# Shaping a minibinder for a DGC domain-containing protein

The binder covers a mixed surface on a DGC domain-containing protein from Methanobacteriaceae: a largely hydrophobic strand, the helices on either side of it, and nearby loops, with several lysines, arginines and histidines among them. It is a 63-residue minibinder of three helices, the first of which makes most of the contacts.

Target sequence: MEEKIALAACSGMSPNGLVARVAVHDLAIDDHEILSICMGSTSANVEGFTRVLDKYPILAINGCEGNCVGKILKEKGVDIVGELNVGDILAETEYKANDAARLDDEGEICVKIVKDIIEDKINELSE

Starting binder: GPSSPYELNMIRTIGLDIASISRIMREDGFSDDEIADMERAYMSFMTEDQARRAMAIKRAVYN

A model of the two together, with the target as the first chain:
Amino acid sequence: MEEKIALAACSGMSPNGLVARVAVHDLAIDDHEILSICMGSTSANVEGFTRVLDKYPILAINGCEGNCVGKILKEKGVDIVGELNVGDILAETEYKANDAARLDDEGEICVKIVKDIIEDKINELSE
Amino acid sequence: GPSSPYELNMIRTIGLDIASISRIMREDGFSDDEIADMERAYMSFMTEDQARRAMAIKRAVYN
Repeated sequence: MEEKIALAACSGMSPNGLVARVAVHDLAIDDHEILSICMGSTSANVEGFTRVLDKYPILAINGCEGNCVGKILKEKGVDIVGELNVGDILAETEYKANDAARLDDEGEICVKIVKDIIEDKINELSE
Repeated sequence: GPSSPYELNMIRTIGLDIASISRIMREDGFSDDEIADMERAYMSFMTEDQARRAMAIKRAVYN
């Protein structure tokens, strides 16, 4: 894919939010076509964000059942190319995130699973 | 005293975000001033010490 993509991860302090942020950061470190952005309640500082939001396709990585990242972006008129929910992904597995502040061994497994699903989604969006 | 886990998570999150955003903005032709403005906006809620620590994380990612 020659076009860069922004992964907008949940900034909430929840176990699934932490998994989303770690997965997104791992991907951004490993793939120079991926940037990570913070979208939670603090993303209300939209003016500094607009140049990024207008240029790169955005995939929302929600950490809570309410899909707050996707809702905030849509309310601000920001187009997204897709969204995923960490809770929905992990519900299909035997693993769950337990700690909002740090990853335990199970949390690291959750991160690996979520990274794979994000990569699959990115590939799907690239056709 | 040592920082809380939540403060450390915030500093790491912002530093890692800025690392990827600034690199890609530079690759895509944004000026140094435009990138600096983005960085200041991202860190506008942080104390000076927190912002310094986030910038250190940014530098460490790609060095």

All structures and outcomes here are computed rather than measured, so every effect on binding is a prediction. In each round, a script makes changes to the incumbent, the best design so far, and they carry forward only if the variant scores above it. Changes always refer to binder residues.

## Round 1: P5M, N9V, I24Q

Problem: In the binder's first helix, Pro5 grazes target Ala101, and Asn9 grazes target Met13, Leu18 and Arg21. Binder Ile24 rests against target Lys4, Ile34, Leu35 and Tyr56. What do P5M, N9V and I24Q do together?

Solution: The variant scores far below the incumbent and has no reliable modelled placement. Polar glutamine may suit its partly hydrophobic surroundings poorly, but any of the changes could contribute.

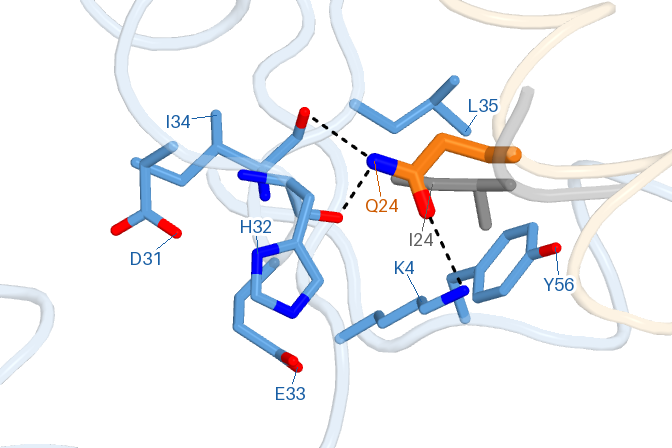
I24Q near target Lys4, Ile34, Leu35 and Tyr56, with the old side chain gray, the new one orange and target residues blue. Only one of the repeated predictions is pictured each time, with dashes for its possible hydrogen bonds; some don't hold up in repeat predictions, and the text doesn't count them.

## Round 2: N9D, L16Q, I24Q

Problem: Binder Asn9 sits at the fringe of the interface, Leu16 leans on target His25, and Ile24 meets the patch around target Leu35. How do N9D, L16Q and I24Q fare?

Solution: They are inferior by the score. The binder's position is uncertain, though losing two hydrophobic contact residues is a plausible cost.

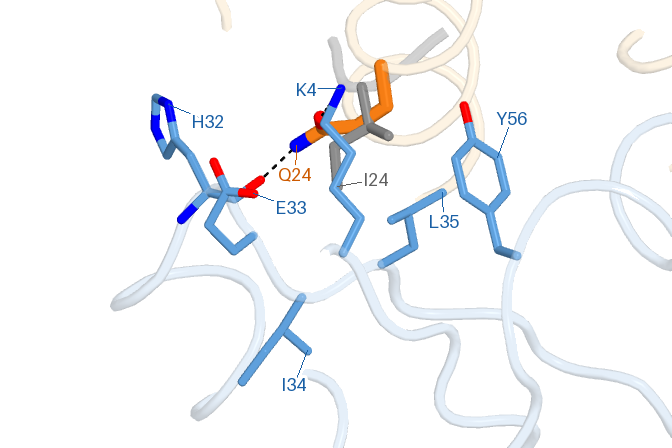
I24Q beside target Lys4, Leu35 and Tyr56.

## Round 3: F30Q, A41H

Problem: Phe30, in a binder loop, lies against target Arg51 and Lys55. In the second helix, the backbone of binder Ala41 hydrogen-bonds to target Asn45. What follows from F30Q and A41H?

Solution: The pair is far inferior by the score, and its contacts cannot be read reliably. Glutamine may cover the long target side chains less well than a ring does, or histidine may crowd the interface.

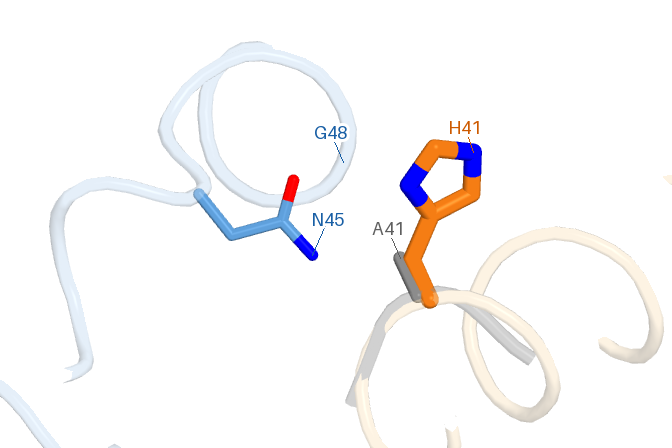
A41H near target Asn45 and Gly48, with the variant laid onto the earlier design's pose.

## Round 4: L16Y, I24F, S44N

Problem: Binder Leu16 touches target His25, Ile24 touches target Leu35 and its neighbours, and loop residue Ser44 hydrogen-bonds to target Asn45. How does the interface take the larger side chains of L16Y, I24F and S44N?

Solution: This design scores far below the incumbent. No dependable arrangement emerges, so crowding by the added bulk is only a guess.

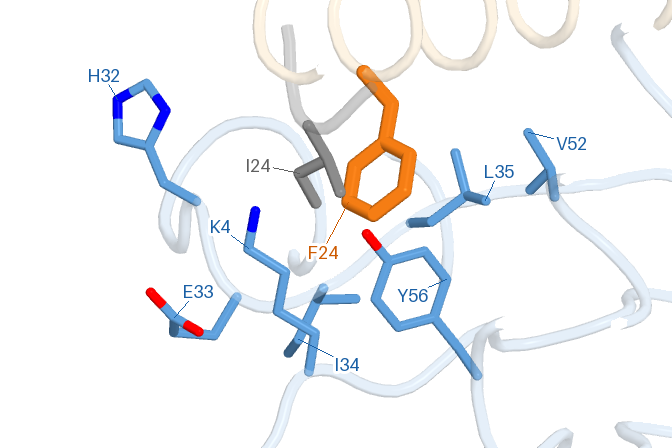
I24F among target Lys4, Leu35, Val52 and Tyr56.

## Round 5: R23N, D28F

Problem: Late in the first helix, binder Arg23 hydrogen-bonds to target His32. Binder Asp28 forms a salt bridge with target Lys4 and a hydrogen bond with target Tyr56. What is the effect of R23N with D28F?

Solution: By the score, the result is far inferior. Its placement is unresolved, but phenylalanine cannot replace the aspartate's polar bonds, and asparagine may lack arginine's reach.

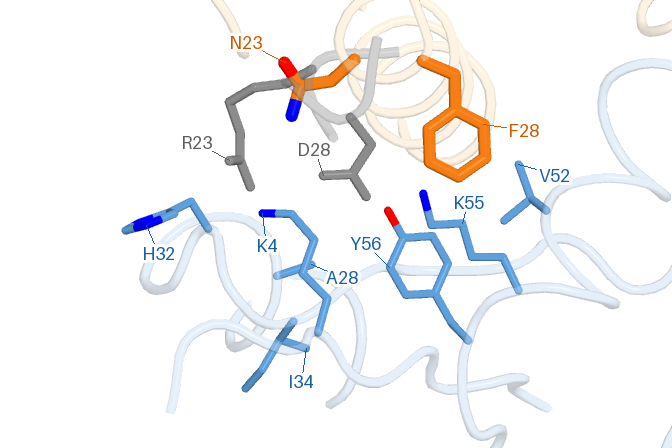
D28F and R23N with target Lys4, His32, Lys55 and Tyr56.

## Round 6: T13A, F30Y, A41N

Problem: Binder Thr13 contacts target His25, Phe30 covers target Arg51 and Lys55, and Ala41 bonds through its backbone to target Asn45. Where do T13A, F30Y and A41N leave the design?

Solution: It scores far below the incumbent, without a trustworthy pose. As in round 3, binder position 30 becomes more polar and position 41 grows, so either could be sensitive.

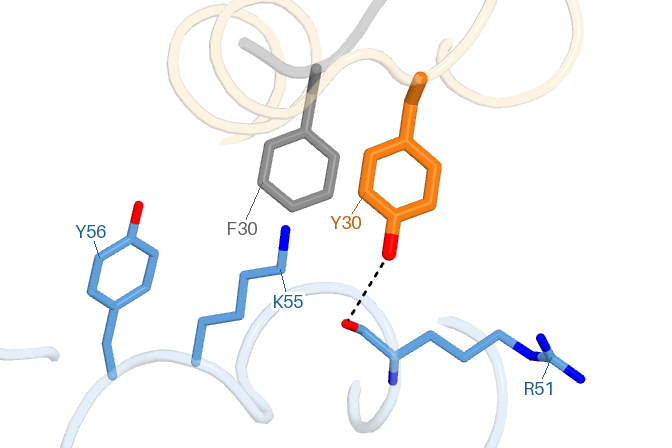
F30Y beside target Arg51, Lys55 and Tyr56.

## Round 7: L16M, D17G, E27D

Problem: Binder Asp17 hydrogen-bonds to target His25, Ser36 and the backbone of Cys38. Binder Leu16 also touches that histidine, while binder Glu27 pairs with target Lys4. What happens with L16M, D17G and E27D?

Solution: The incumbent remains far superior by the score, and the variant cannot be placed with confidence. Glycine is a likely contributor, since it removes a well-connected carboxylate and tends to loosen helices.

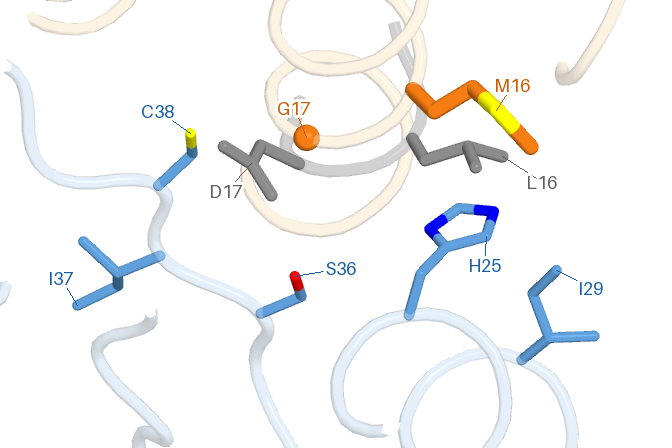
D17G and L16M near target His25, Ser36 and Cys38.

## Round 8: N9Y, I21V

Problem: Binder Asn9 only brushes the target, whereas binder Ile21 sits on target strand residues Leu35, Ser36 and Ile37. How does N9Y with I21V compare?

Solution: It scores below the incumbent. Binder Tyr9 now lies against target Leu18 and Arg21, but Val21 reaches only target Leu35, and binder Asp28 loses target Lys55. Thinner packing on the strand may outweigh the gains, which include contacts with target Cys38 and Phe49.

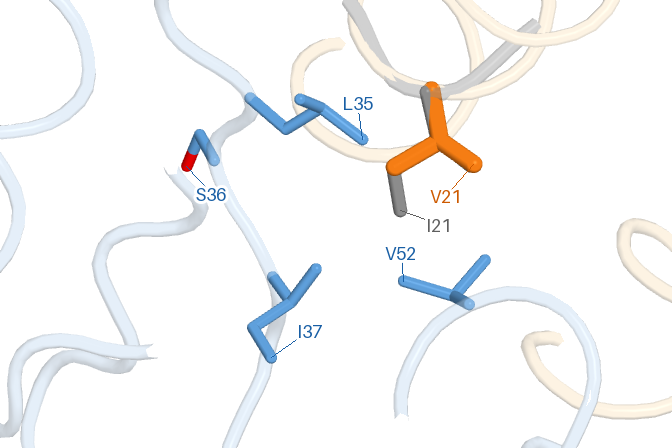
I21V with target Leu35, Ser36, Ile37 and Val52.

## Round 9: E27Y, Y42I

Problem: Binder Glu27 makes a salt bridge to target Lys4. Tyr42, in the binder's second helix, touches target Cys38 and Phe49 and hydrogen-bonds to the cysteine's backbone. What comes of E27Y and Y42I?

Solution: The variant is far inferior by the score and lacks a credible placement. The missing charge or the shorter, branched isoleucine could be responsible.

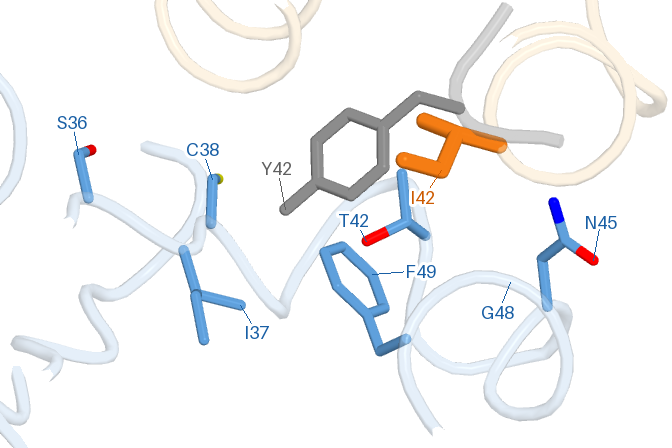
Y42I near target Ile37, Cys38 and Phe49.

## Round 10: I24L, A60K

Problem: Binder Ile24 meets target Lys4, Ile34, Leu35 and Tyr56, while Ala60, in the binder's third helix, has no steady target contact. Do I24L and A60K matter?

Solution: Together they score far below the incumbent, leaving no reliable contacts to explain why. Leucine's different branching may fit badly, though lysine could also disturb the binder itself.

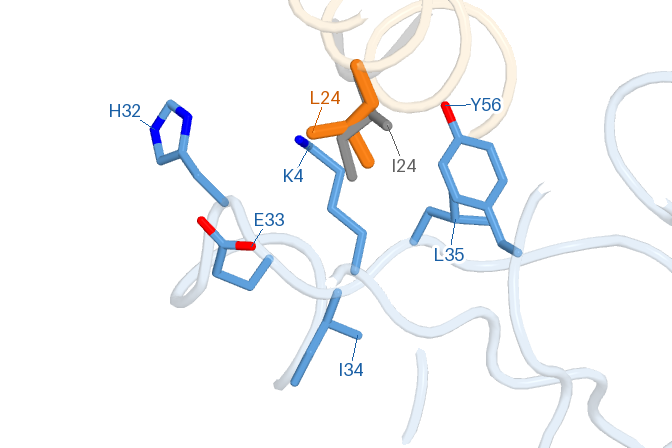
I24L beside target Lys4, Ile34, Leu35 and Tyr56.

## Round 11: D17I, R23K, I24L

Problem: Binder Asp17 bonds to target His25, Ser36 and Cys38, binder Arg23 bonds to target His32, and binder Ile24 abuts target Leu35. How do D17I, R23K and I24L perform?

Solution: This combination is far inferior by the score. Its pose is doubtful, but an isoleucine side chain cannot make the aspartate's hydrogen bonds, which may add to any cost of the leucine.

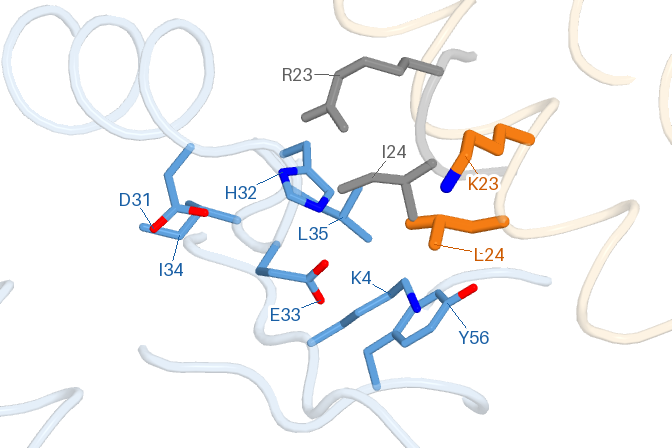
I24L and R23K near target Lys4, His32 and Leu35.

## Round 12: R23T, I24L, S44P

Problem: Binder Arg23 and Ser44 hydrogen-bond to target His32 and Asn45 respectively, and binder Ile24 contacts the patch around target Leu35. What do R23T, I24L and S44P yield?

Solution: The design scores far below the incumbent and has no convincing placement. Every variant with I24L has fared this way, which casts suspicion on leucine without isolating it.

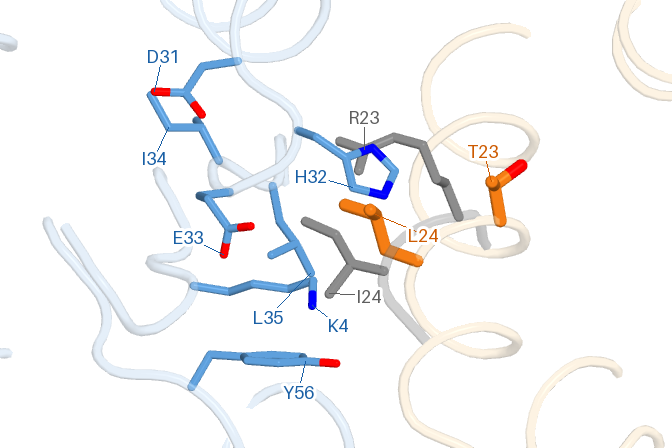
I24L and R23T with target His32, Ile34 and Tyr56.

## Round 13: I24A

Problem: Binder Ile24 presses against target Lys4, Ile34, Leu35 and Tyr56. What happens when I24A alone trims it to a methyl group?

Solution: The variant scores far above the incumbent and replaces it. Binder Ala24 still touches target Lys4 and Leu35, and its backbone now hydrogen-bonds to target Tyr56. Binder Ile21 trades target Ser36 for Val52, and binder Asp28 loses target Lys55. Alanine probably lets the helix settle where larger side chains get in the way, consistent with the glutamine, phenylalanine and leucine variants.

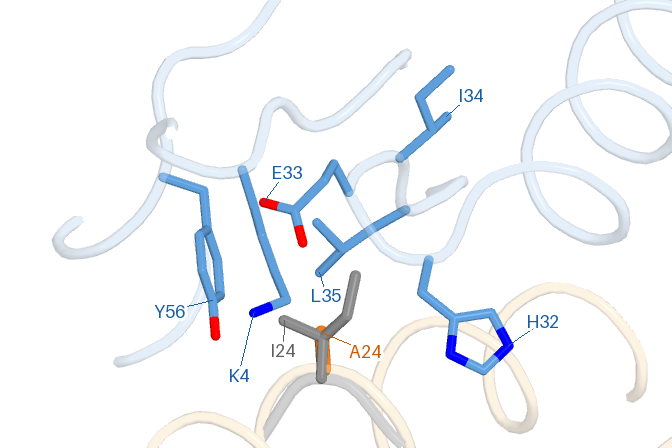
I24A beside target Lys4, Ile34, Leu35 and Tyr56.

## Round 14: A24G, A41G, Y42M

Problem: In the new incumbent, binder Ala24 touches target Lys4 and Leu35, and binder Ala41 touches target Val46 and Gly48. Binder Tyr42 meets target Cys38, Ser41 and Phe49. How do A24G, A41G and Y42M fare?

Solution: They are far inferior by the score. Both glycines merely skim the target, binder Met42 keeps target Ser41 and Phe49 but not Cys38, and binder Ser20 loses contacts with the strand. Two glycines may sacrifice both packing and helix stability.

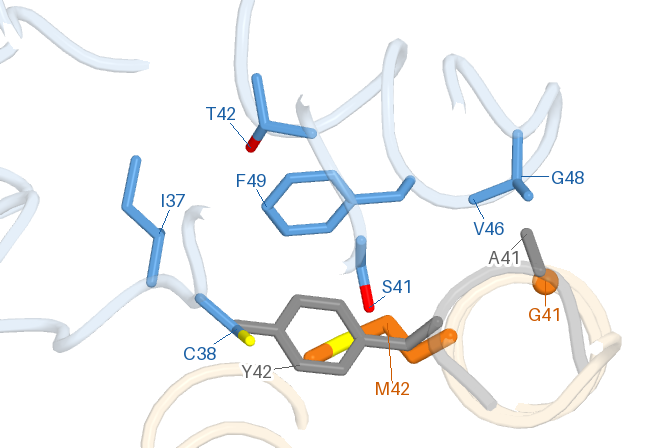
Y42M and A41G near target Cys38, Ser41, Val46 and Phe49.

## Round 15: Y6F, T13D

Problem: Early in the first helix, binder Tyr6 rests on target Met13 and Ala100, and binder Thr13 on target Arg21, His25 and Cys38. What do Y6F and T13D bring?

Solution: The pair is superior by the score, and both changes join I24A in the incumbent. Binder Phe6 keeps its neighbours and adds target Ala101. Binder Asp13 leaves target Cys38 but forms a salt bridge with target Arg21, a charge pairing that may explain the gain.

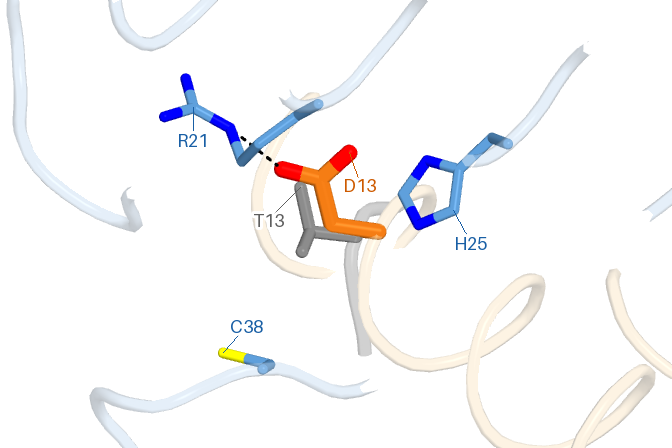
T13D with target Arg21, His25 and Cys38.

## Round 16: I14V, S20T, Y42Q

Problem: Binder Ile14 grazes target Ser41, while binder Ser20 touches target Leu35 and hydrogen-bonds to target Ser36. Binder Tyr42 contacts target Cys38 and Phe49. What results from I14V, S20T and Y42Q?

Solution: This variant scores above the incumbent, and all three changes carry forward. Binder Thr20 keeps the bond to the backbone of target Ser36 and adds target Ala28 and Ile29, and binder Leu16 and Val61 also reach that isoleucine. Binder Val14 has no steady contact, and Gln42 retains only target Phe49. Threonine's extra methyl may improve packing, but its share is not isolated.

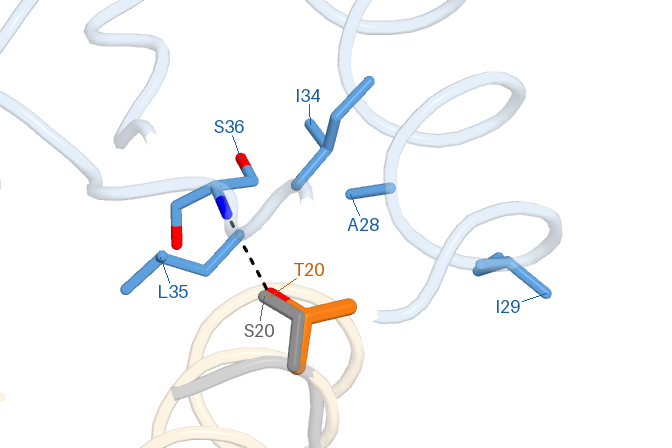
S20T among target Ala28, Ile29, Leu35 and Ser36.

## Round 17: F6Y

Problem: Binder Phe6 now rests on target Met13 alone. Does restoring the hydroxyl with F6Y make a difference?

Solution: The two designs score about level, so the incumbent keeps phenylalanine. Binder Tyr6 touches target Met13, Ala100 and Ala101 without evident benefit. The hydroxyl seems unimportant, which suggests that T13D drives the gain in round 15.

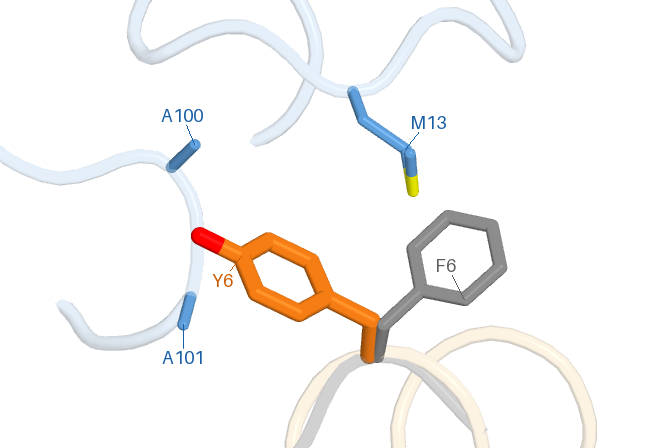
F6Y beside target Met13, Ala100 and Ala101.

## Round 18: P5I, D28H

Problem: Binder Pro5 lies against target Ala101 and Arg102, and binder Asp28 bonds to target Lys4 and Tyr56. What is the effect of P5I with D28H?

Solution: The variant scores far below the incumbent and cannot be positioned reliably. As in round 5, losing the negative charge beside target Lys4 is a plausible cause, though replacing the proline may also matter.

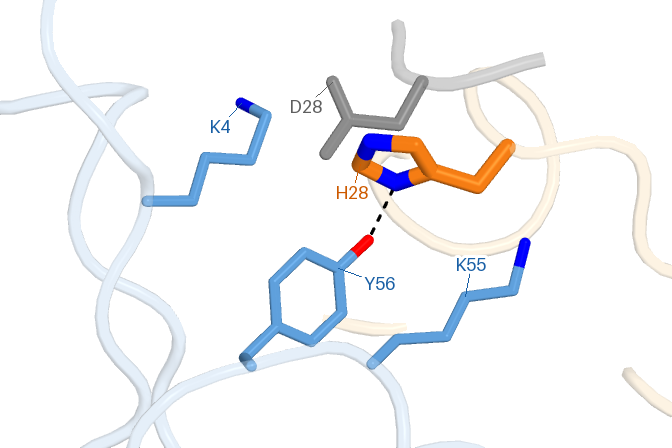
D28H near target Lys4, Lys55 and Tyr56.

## The resulting design

The best design overall comes from round 16 and carries Y6F, T13D, I14V, S20T, I24A and Y42Q. It scores far above the start, and its interface is predicted with confidence.

Final binder: GPSSPFELNMIRDVGLDIATISRAMREDGFSDDEIADMERAQMSFMTEDQARRAMAIKRAVYN

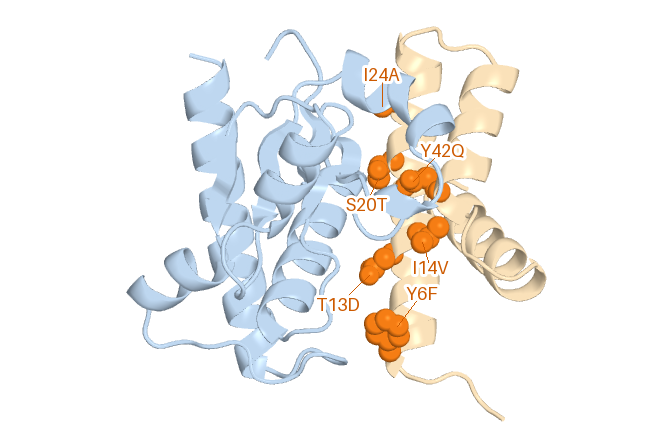
The whole final complex, with the target pale blue, the binder pale orange and the side chains that differ from the start as orange spheres.

## What does this target want from a binder?

The predictions favor a helix fitted closely against the target strand from Ile34 to Ile37. The clearest preference is for alanine at binder position 24. Nearby, binder Leu16, Thr20, Ile21 and Met25 supply nonpolar packing, while binder Asp17 and Thr20 hydrogen-bond to the strand and binder Arg23 reaches the backbone around target His32.

They also favor acidic side chains opposite the target's basic ones: binder Asp13 at target Arg21, binder Glu27 and Asp28 at target Lys4, and binder Glu34 and Asp37 at target Arg51, although that last pair is untested. Binder position 6 accepts phenylalanine or tyrosine, and position 42 can do without its ring, at least as glutamine in the final combination.

The evidence on what to avoid comes mostly from combined changes and is less certain. In the binder, the predictions disfavor bulk at positions 24 and 41, glycine in the contacting helices, a shorter side chain at 21, a more polar one at 30, and the loss of Asp17, Arg23 or the acids facing target Lys4.